A tyrosine flanked by other aromatic residues marks the largely helical site examined here, on a DUF4325 domain-containing protein from Capnocytophaga. The binder is a nanobody, numbered sequentially along its chain. All structures and outcomes are computed predictions, untested by experiment.

Target sequence: METKKQHLIVKNIIDSDLAVSSDDGKKVYQAIVEALRRENIVELDFQGITIVITAFLNMAIGKLYQDFKGDFLNLHLKLVNVDDKDKALFKMVATYAKEYFANQEAFEQAVEEIL

Starting nanobody: QVQLVESGGGSVQAGGSLRLSCAASGYIFLPVVTAWFRQAPGKGDERVAVISSSRGTTNYADSVKGRFTISQDNAKNTVYLQMNSLKPEDTALYYCASVTLTEFFRLEENWGQGTQVTVSS

Predicted complex (target, then binder):
């Protein structure tokens, strides 16, 4: 079976050039999850996006680390046309999400003992 | 903003059963943990059950072990408390709480308003 490549354009999914809300992030998240569950490679294209903030990125991308292993995402999710000014933010969101979900069991146990 | 809404409370005779629901909205990541608490008249709060989001690991207060079961449906953003073999001493306001991560990876405690459970003899 041949792995398919899906090209998802963020601007078209959210119908805006402003990636600033978690609601729009959820639309992008849902489109990515649907493609990844078919084991397709997702090319997520930020062409035409002028502003992006953490509320959007954590819902669209950070949340994926809750559902998928980091190694799987590294192989199946490709980000393209990310503006240079935003690359540090994208890296921060991915890094924190990877670290949290890689250590989630221990973190949940510690929080449970405090609650 | 995270909101927790309980439902399923009511009156039941001793030996009966009820199922409580804790519906959550407004979070980006699934809660780290979700717990059920109860407050009986004139008493302090008691954590009766807790479930971890990722593995569904559960813990129970000794007073409810074997009678209460906590579970979750992450697709519906809902945590349940199945209460069987109910006793009059289970009469309380039942409320859920969760610990969630904000978009800045900080912990946030969230509390529901509660649903009344009354168990008559």
């Amino acid at each position: 079976m041949e792995t398919k490549k899906q090209h998802l354009i963020v601007k078209n999914i959210i119908d805006s050039d402003l990636a600033v809300s978690s609601d729009d992030g959820k639309k992008v998240y849902q489109a990515i999850v649907e493609a990844l569950r078919r084991e397709n490679i997702v090319e997520l294209d930020f062409q035409g996006i002028t502003i992006v903030i953490t509320a959007f990125l954590n819902m669209a991308i950070g949340k994926l680390y809750q559902d998928f292993k980091g190694d799987f995402l590294n192989l199946h999710l490709k980000l393209v046309n990310v503006d240079d000014k935003d690359k540090a933010l994208f890296k921060m969101v991915a890094t924190y999400a990877k670290e949290y979900f890689a250590n989630q069991e221990a973190f949940e146990q510690a929080v449970e003992e405090i609650l | 903003q995270v909101q927790l809404v309980e439902s399923g409370g009511g009156s039941v005779q001793a030996g009966g059963s009820l199922r409580l629901s804790c519906a959550a909205s407004g979070y980006i990541f699934l809660p780290v943990v979700t717990a059920w608490f109860r407050q009986a008249p004139g008493k302090g709060d008691e954590r009766v059950a807790v479930i971890s989001s990722s593995r569904g690991t559960t813990n129970y207060a000794d007073s409810v072990k074997g009678r209460f079961t906590i579970s979750q449906d992450n697709a519906k953003n809902t945590v349940y408390l199945q209460m069987n073999s109910l006793k009059p001493e289970d009469t309380a306001l039942y409320y859920c709480a969760s610990v969630t991560l904000t978009e800045f990876f900080r912990l946030e405690e969230n509390w529901g308003q509660g649903t009344q459970v009354t168990v008559s003899s």

## Candidate 1: F105Y

F105Y adds a hydroxyl in the binder's CDR3, whose contacts are unknown because the starting design cannot be placed reliably on the target. Predicted binding is about the same, and the placement stays uncertain.

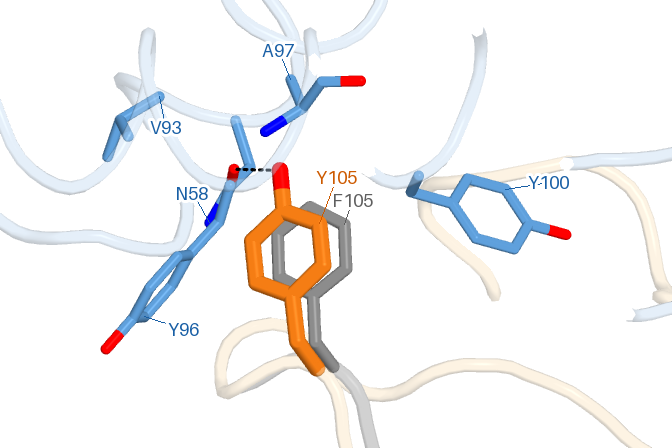
F105Y, with the old side chain gray, the new one orange and target N58, Y96 and Y100 among the blue residues. In every panel, a dashed line is a polar contact in that particular model; the description keeps to bonds found in a majority of the models.

## Candidate 2: S52E+F105V

S52E+F105V puts an acid in CDR2 and removes the CDR3 ring, neither position having known contacts. The pair underperforms in silico, with no dependable pose to explain why.

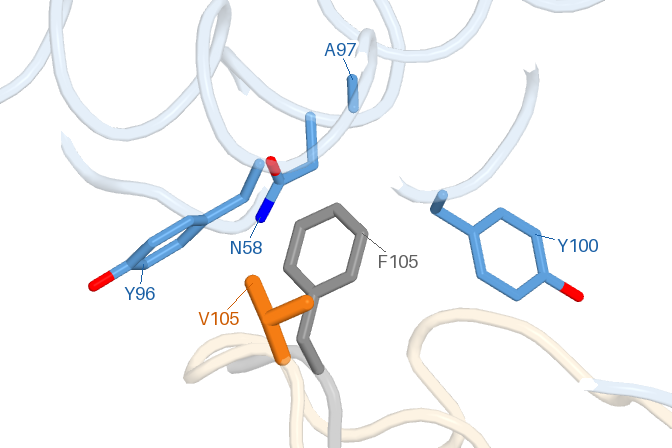
F105V near target N58, Y96, A97 and Y100.

## Candidate 3: F105A

F105A cuts the same unplaced ring back to a methyl group. Predicted binding is weaker. The pose remains unresolved, although the result suggests that bulk here is useful.

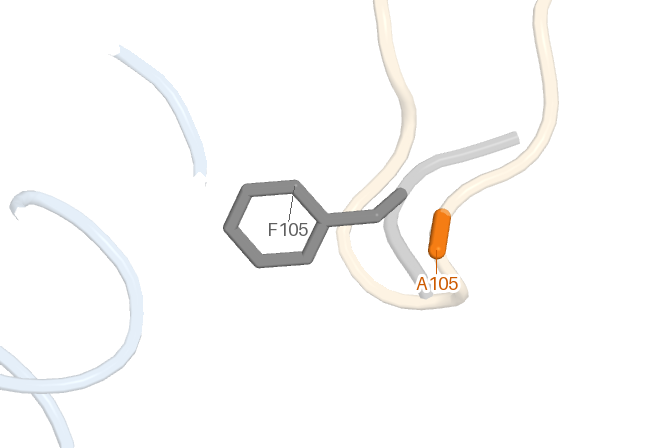
F105A, with the old binder overlaid on the new pose and no target residue close enough to draw.

## Candidate 4: S52R

S52R replaces the CDR2 serine, still without an assigned partner, with a long, positive side chain. The predicted gain is large, and this becomes the best design so far. A credible pose emerges, with R52 lying against target E108 and Q109 and forming a salt bridge with E112. Charge pairing probably anchors CDR2 on this acidic helix, consistent with the earlier loss involving glutamate.

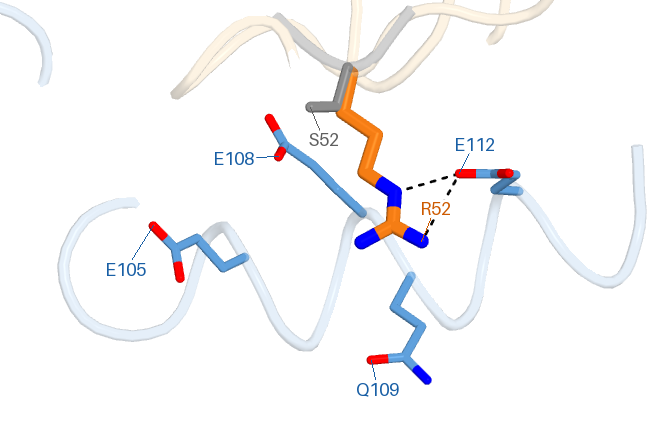
S52R near target E105, E108, Q109 and E112.

## Candidate 5: S54Y

S54Y enlarges a CDR2 serine that touches target Q104 and makes backbone and side-chain hydrogen bonds with E108. A large predicted loss follows. The binder no longer has a reliable placement, perhaps because the ring cannot fit where serine bonds at close range.

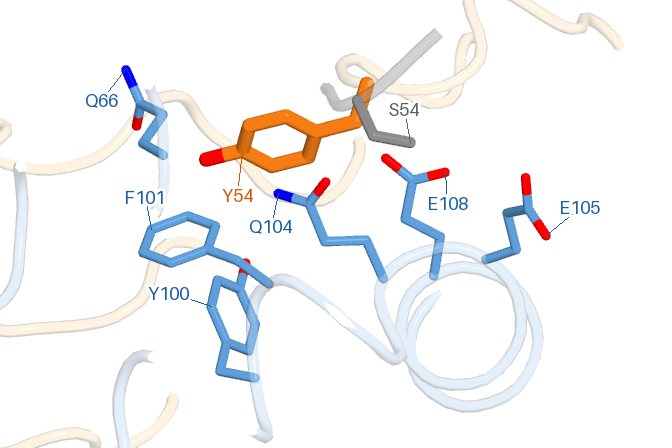
S54Y near target Q104, E105 and E108.

## Candidate 6: L101N

L101N puts an amide in place of a CDR3 leucine resting on target Y100 and F107. The designs are about level in silico, so leucine stays. N101 keeps only Y100, while binder F104 picks up target T54, M92 and Y96, which may compensate.

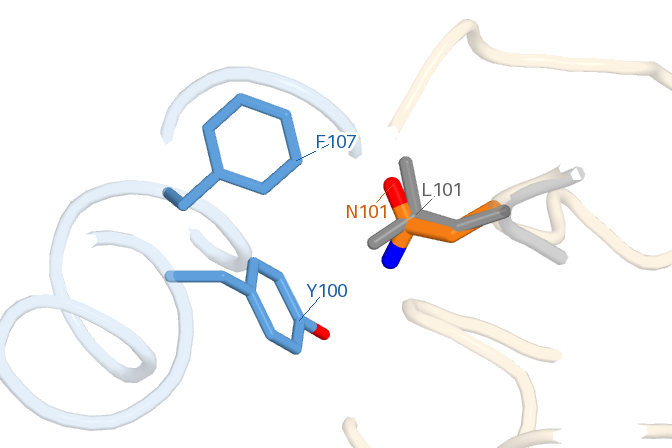
L101N beside target Y100 and F107.

## Candidate 7: I28T+V32G

I28T+V32G alters CDR1, where I28 contacts target N58 and M59, and V32 sits against F107, E108 and V111. The candidate is predicted to bind more weakly. T28 has no persistent partner and G32 only grazes E108. Binder L101 and L107 also shed contacts, while F29 and A35 gain some. Lost hydrophobic packing is a plausible cause, but neither substitution is isolated.

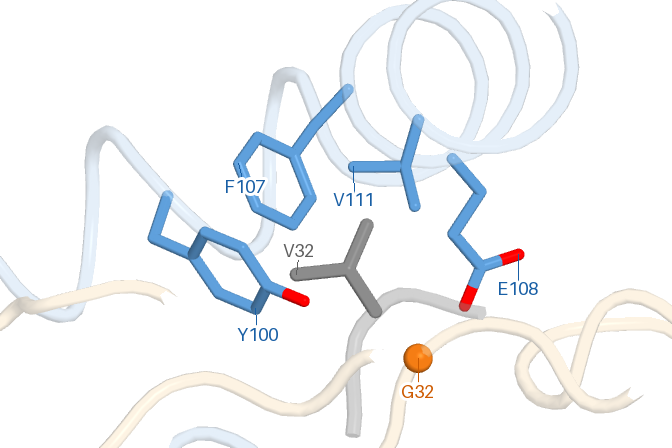
V32G near target F107, E108 and V111.

## Candidate 8: V32Y

V32Y places a ring where the binder's valine meets target F107, E108 and V111. It is inferior by the score. Y32 retains those partners and binder F105 reaches target N58, but binder L101 and L107 lose packing on the F107 and V111 patch. The larger residue may crowd CDR3 away.

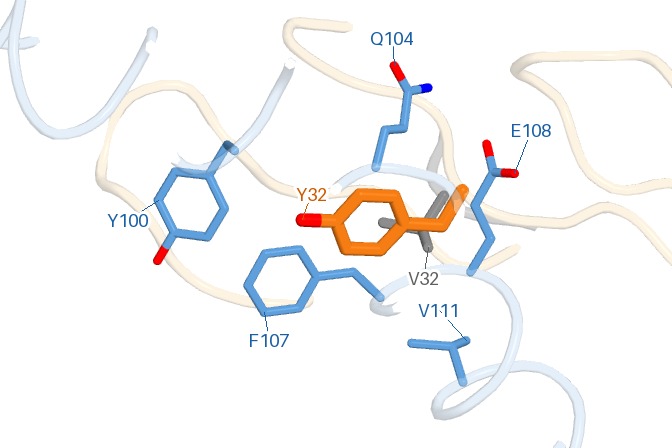
V32Y near target Q104, F107, E108 and V111.

## Candidate 9: F105W+L107P

F105W+L107P changes CDR3, where F105 lies on target Y96, A97 and Y100, and L107 on target F107 and V111. Predicted binding is stronger, and both substitutions join S52R. W105 keeps the old ring's partners and adds packing and a hydrogen bond with target N58. P107 makes no stable contact, and binder F29 gains target M59. Tryptophan's broader ring and NH donor plausibly suit this partly polar surface, though proline could contribute by shaping the loop.

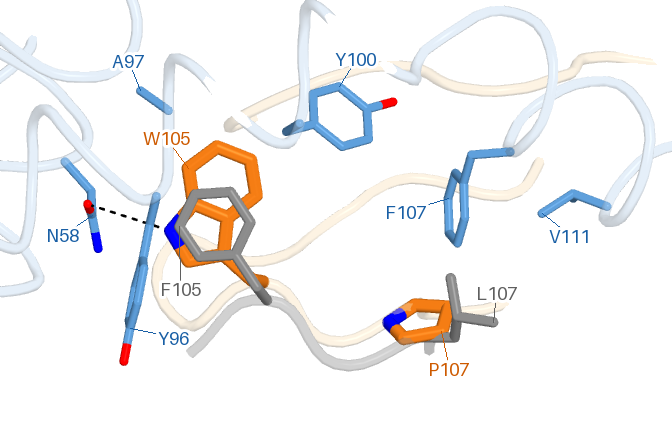
F105W+L107P with target N58, Y96, Y100, F107 and V111.

## Candidate 10: L30G

L30G removes a CDR1 side chain that leans on target Y100 and F101. The result is a predicted loss. G30 holds no lasting contact and binder F29 leaves target M59, although binder E109 reaches L115. Glycine probably uncovers the aromatic pair and loosens the loop.

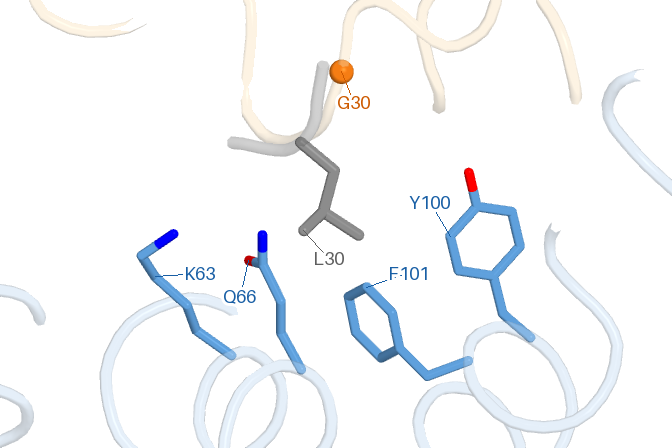
L30G near target Y100 and F101.

## Candidate 11: V99M+F104Y

V99M+F104Y enlarges CDR3 residues: V99 touches target V111 and L115, and F104 touches A55. This candidate underperforms in silico. M99 keeps valine's partners, whereas Y104 has no steady one. In CDR1, I28 gains target N58 and M59, but F29 loses M59 and L30 loses Y100 and F101. That rearrangement may be the cost, and either substitution could cause it.

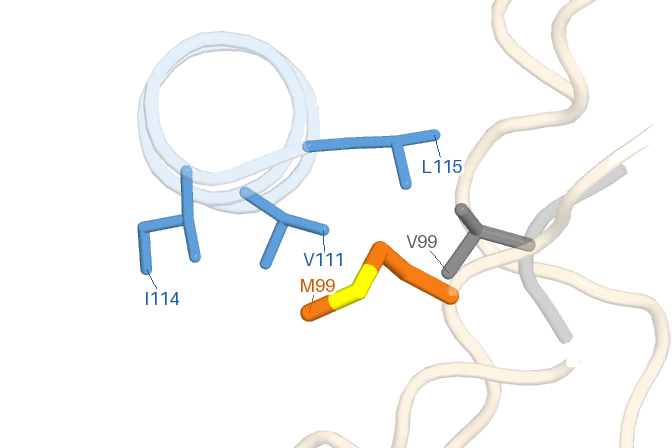
V99M near target V111, I114 and L115.

## Candidate 12: L30I

L30I moves the branch point of the binder leucine covering target Y100 and F101. Predicted binding is essentially unchanged, and leucine is retained. I30 covers the same rings, and binder Y27 adds target K26. Either aliphatic shape appears adequate.

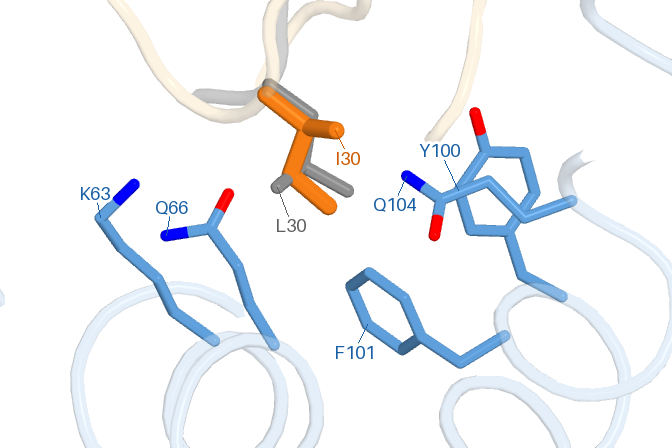
L30I near target Y100, F101 and Q104.

## Candidate 13: V32M

V32M lengthens the CDR1 side chain facing target F107, E108 and V111. Predicted binding weakens. M32 preserves these contacts, but binder S53 loses its backbone hydrogen bond with E108. Together with the glycine and tyrosine candidates, this suggests a space sized for valine.

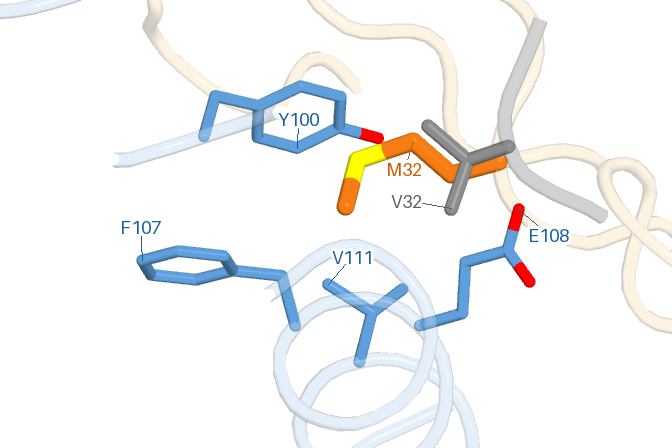
V32M beside target F107, E108 and V111.

## Candidate 14: F29V

F29V shrinks a CDR1 residue that contacts target N58 and M59 and has a backbone hydrogen bond with K63. It outperforms the best design so far in silico and is carried forward. V29 touches only N58, while binder Y27 gains a hydrogen bond to N58 and binder E109 meets target L115. The smaller residue may let its neighbours settle more favorably.

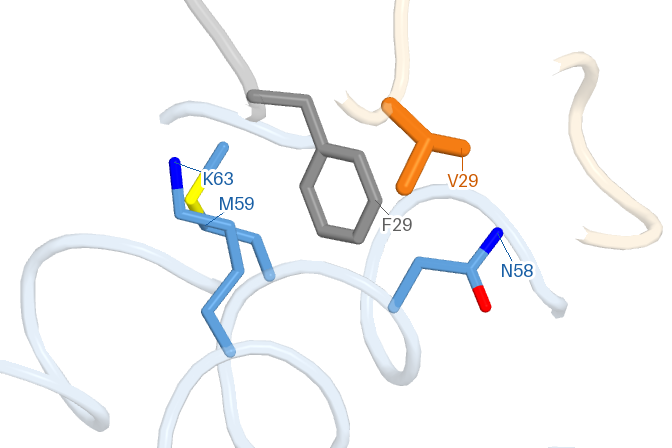
F29V near target N58, M59 and K63.

## Candidate 15: W105L+E109I

W105L+E109I makes both CDR3 positions aliphatic. W105 spans target N58, G62, Y96, A97, Y100 and F101, hydrogen bonding to N58, while E109 touches L115. Predicted binding is far weaker. I109 keeps L115, but L105 retains only packing against N58. Binder Y27 and V29 lose their hold around N58, although E103 gains target A55. Removing the indole is the likelier cause, but it is not tested alone.

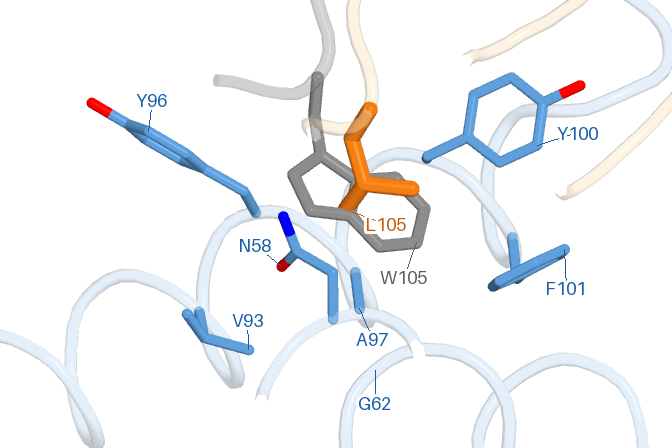
W105L near target N58, G62, Y96, Y100 and F101.

## Candidate 16: R52T+W105H

R52T+W105H replaces the arginine paired with target E112 and the tryptophan bridging target N58 and the aromatic patch. The candidate is predicted to bind more weakly. T52 touches E108 and E112 without a salt bridge, and H105 reaches only Y96. Contacts elsewhere shift both ways. Lost charge pairing and reduced ring coverage may each contribute.

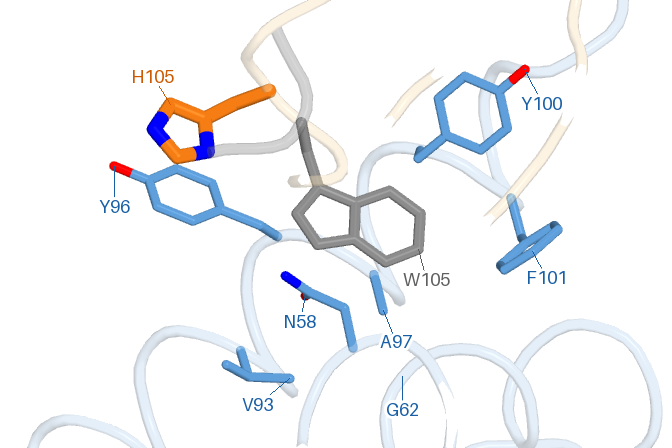
W105H near target N58, Y96, Y100 and F101.

## The resulting design

The overall best is candidate 14, carrying F29V+S52R+F105W+L107P. It has a confidently modelled interface and is predicted to bind far more tightly than the starting nanobody.

Final sequence: QVQLVESGGGSVQAGGSLRLSCAASGYIVLPVVTAWFRQAPGKGDERVAVIRSSRGTTNYADSVKGRFTISQDNAKNTVYLQMNSLKPEDTALYYCASVTLTEFWRPEENWGQGTQVTVSS

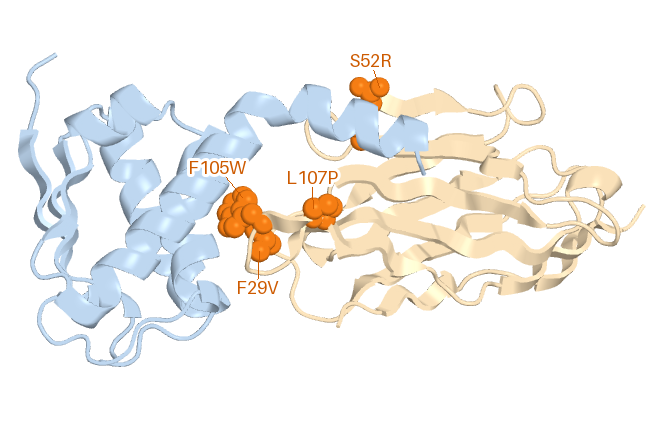
The final complex, with the target pale blue, the binder pale orange and side chains that differ from the start as orange spheres.

The predictions favor a binder that meets the target's acidic helix with positive and small polar side chains. In CDR2, R52 pairs with target E112, the unvaried R55 pairs with E105, and S53 and S54 hydrogen bond with E108. The target's Y96, Y100 and F101 appear to need broad nonpolar cover, supplied by tryptophan at binder position 105, which also bonds to target N58, and leucine or isoleucine at 30. Compact valines suit binder positions 29 and 32.

The predictions argue against a bulky ring at binder position 54, larger side chains at 32 and glycine at 30. With less certainty, since most were tried alongside other substitutions, they also disfavor an acid or threonine at 52, glycine at 32 and smaller side chains at 105.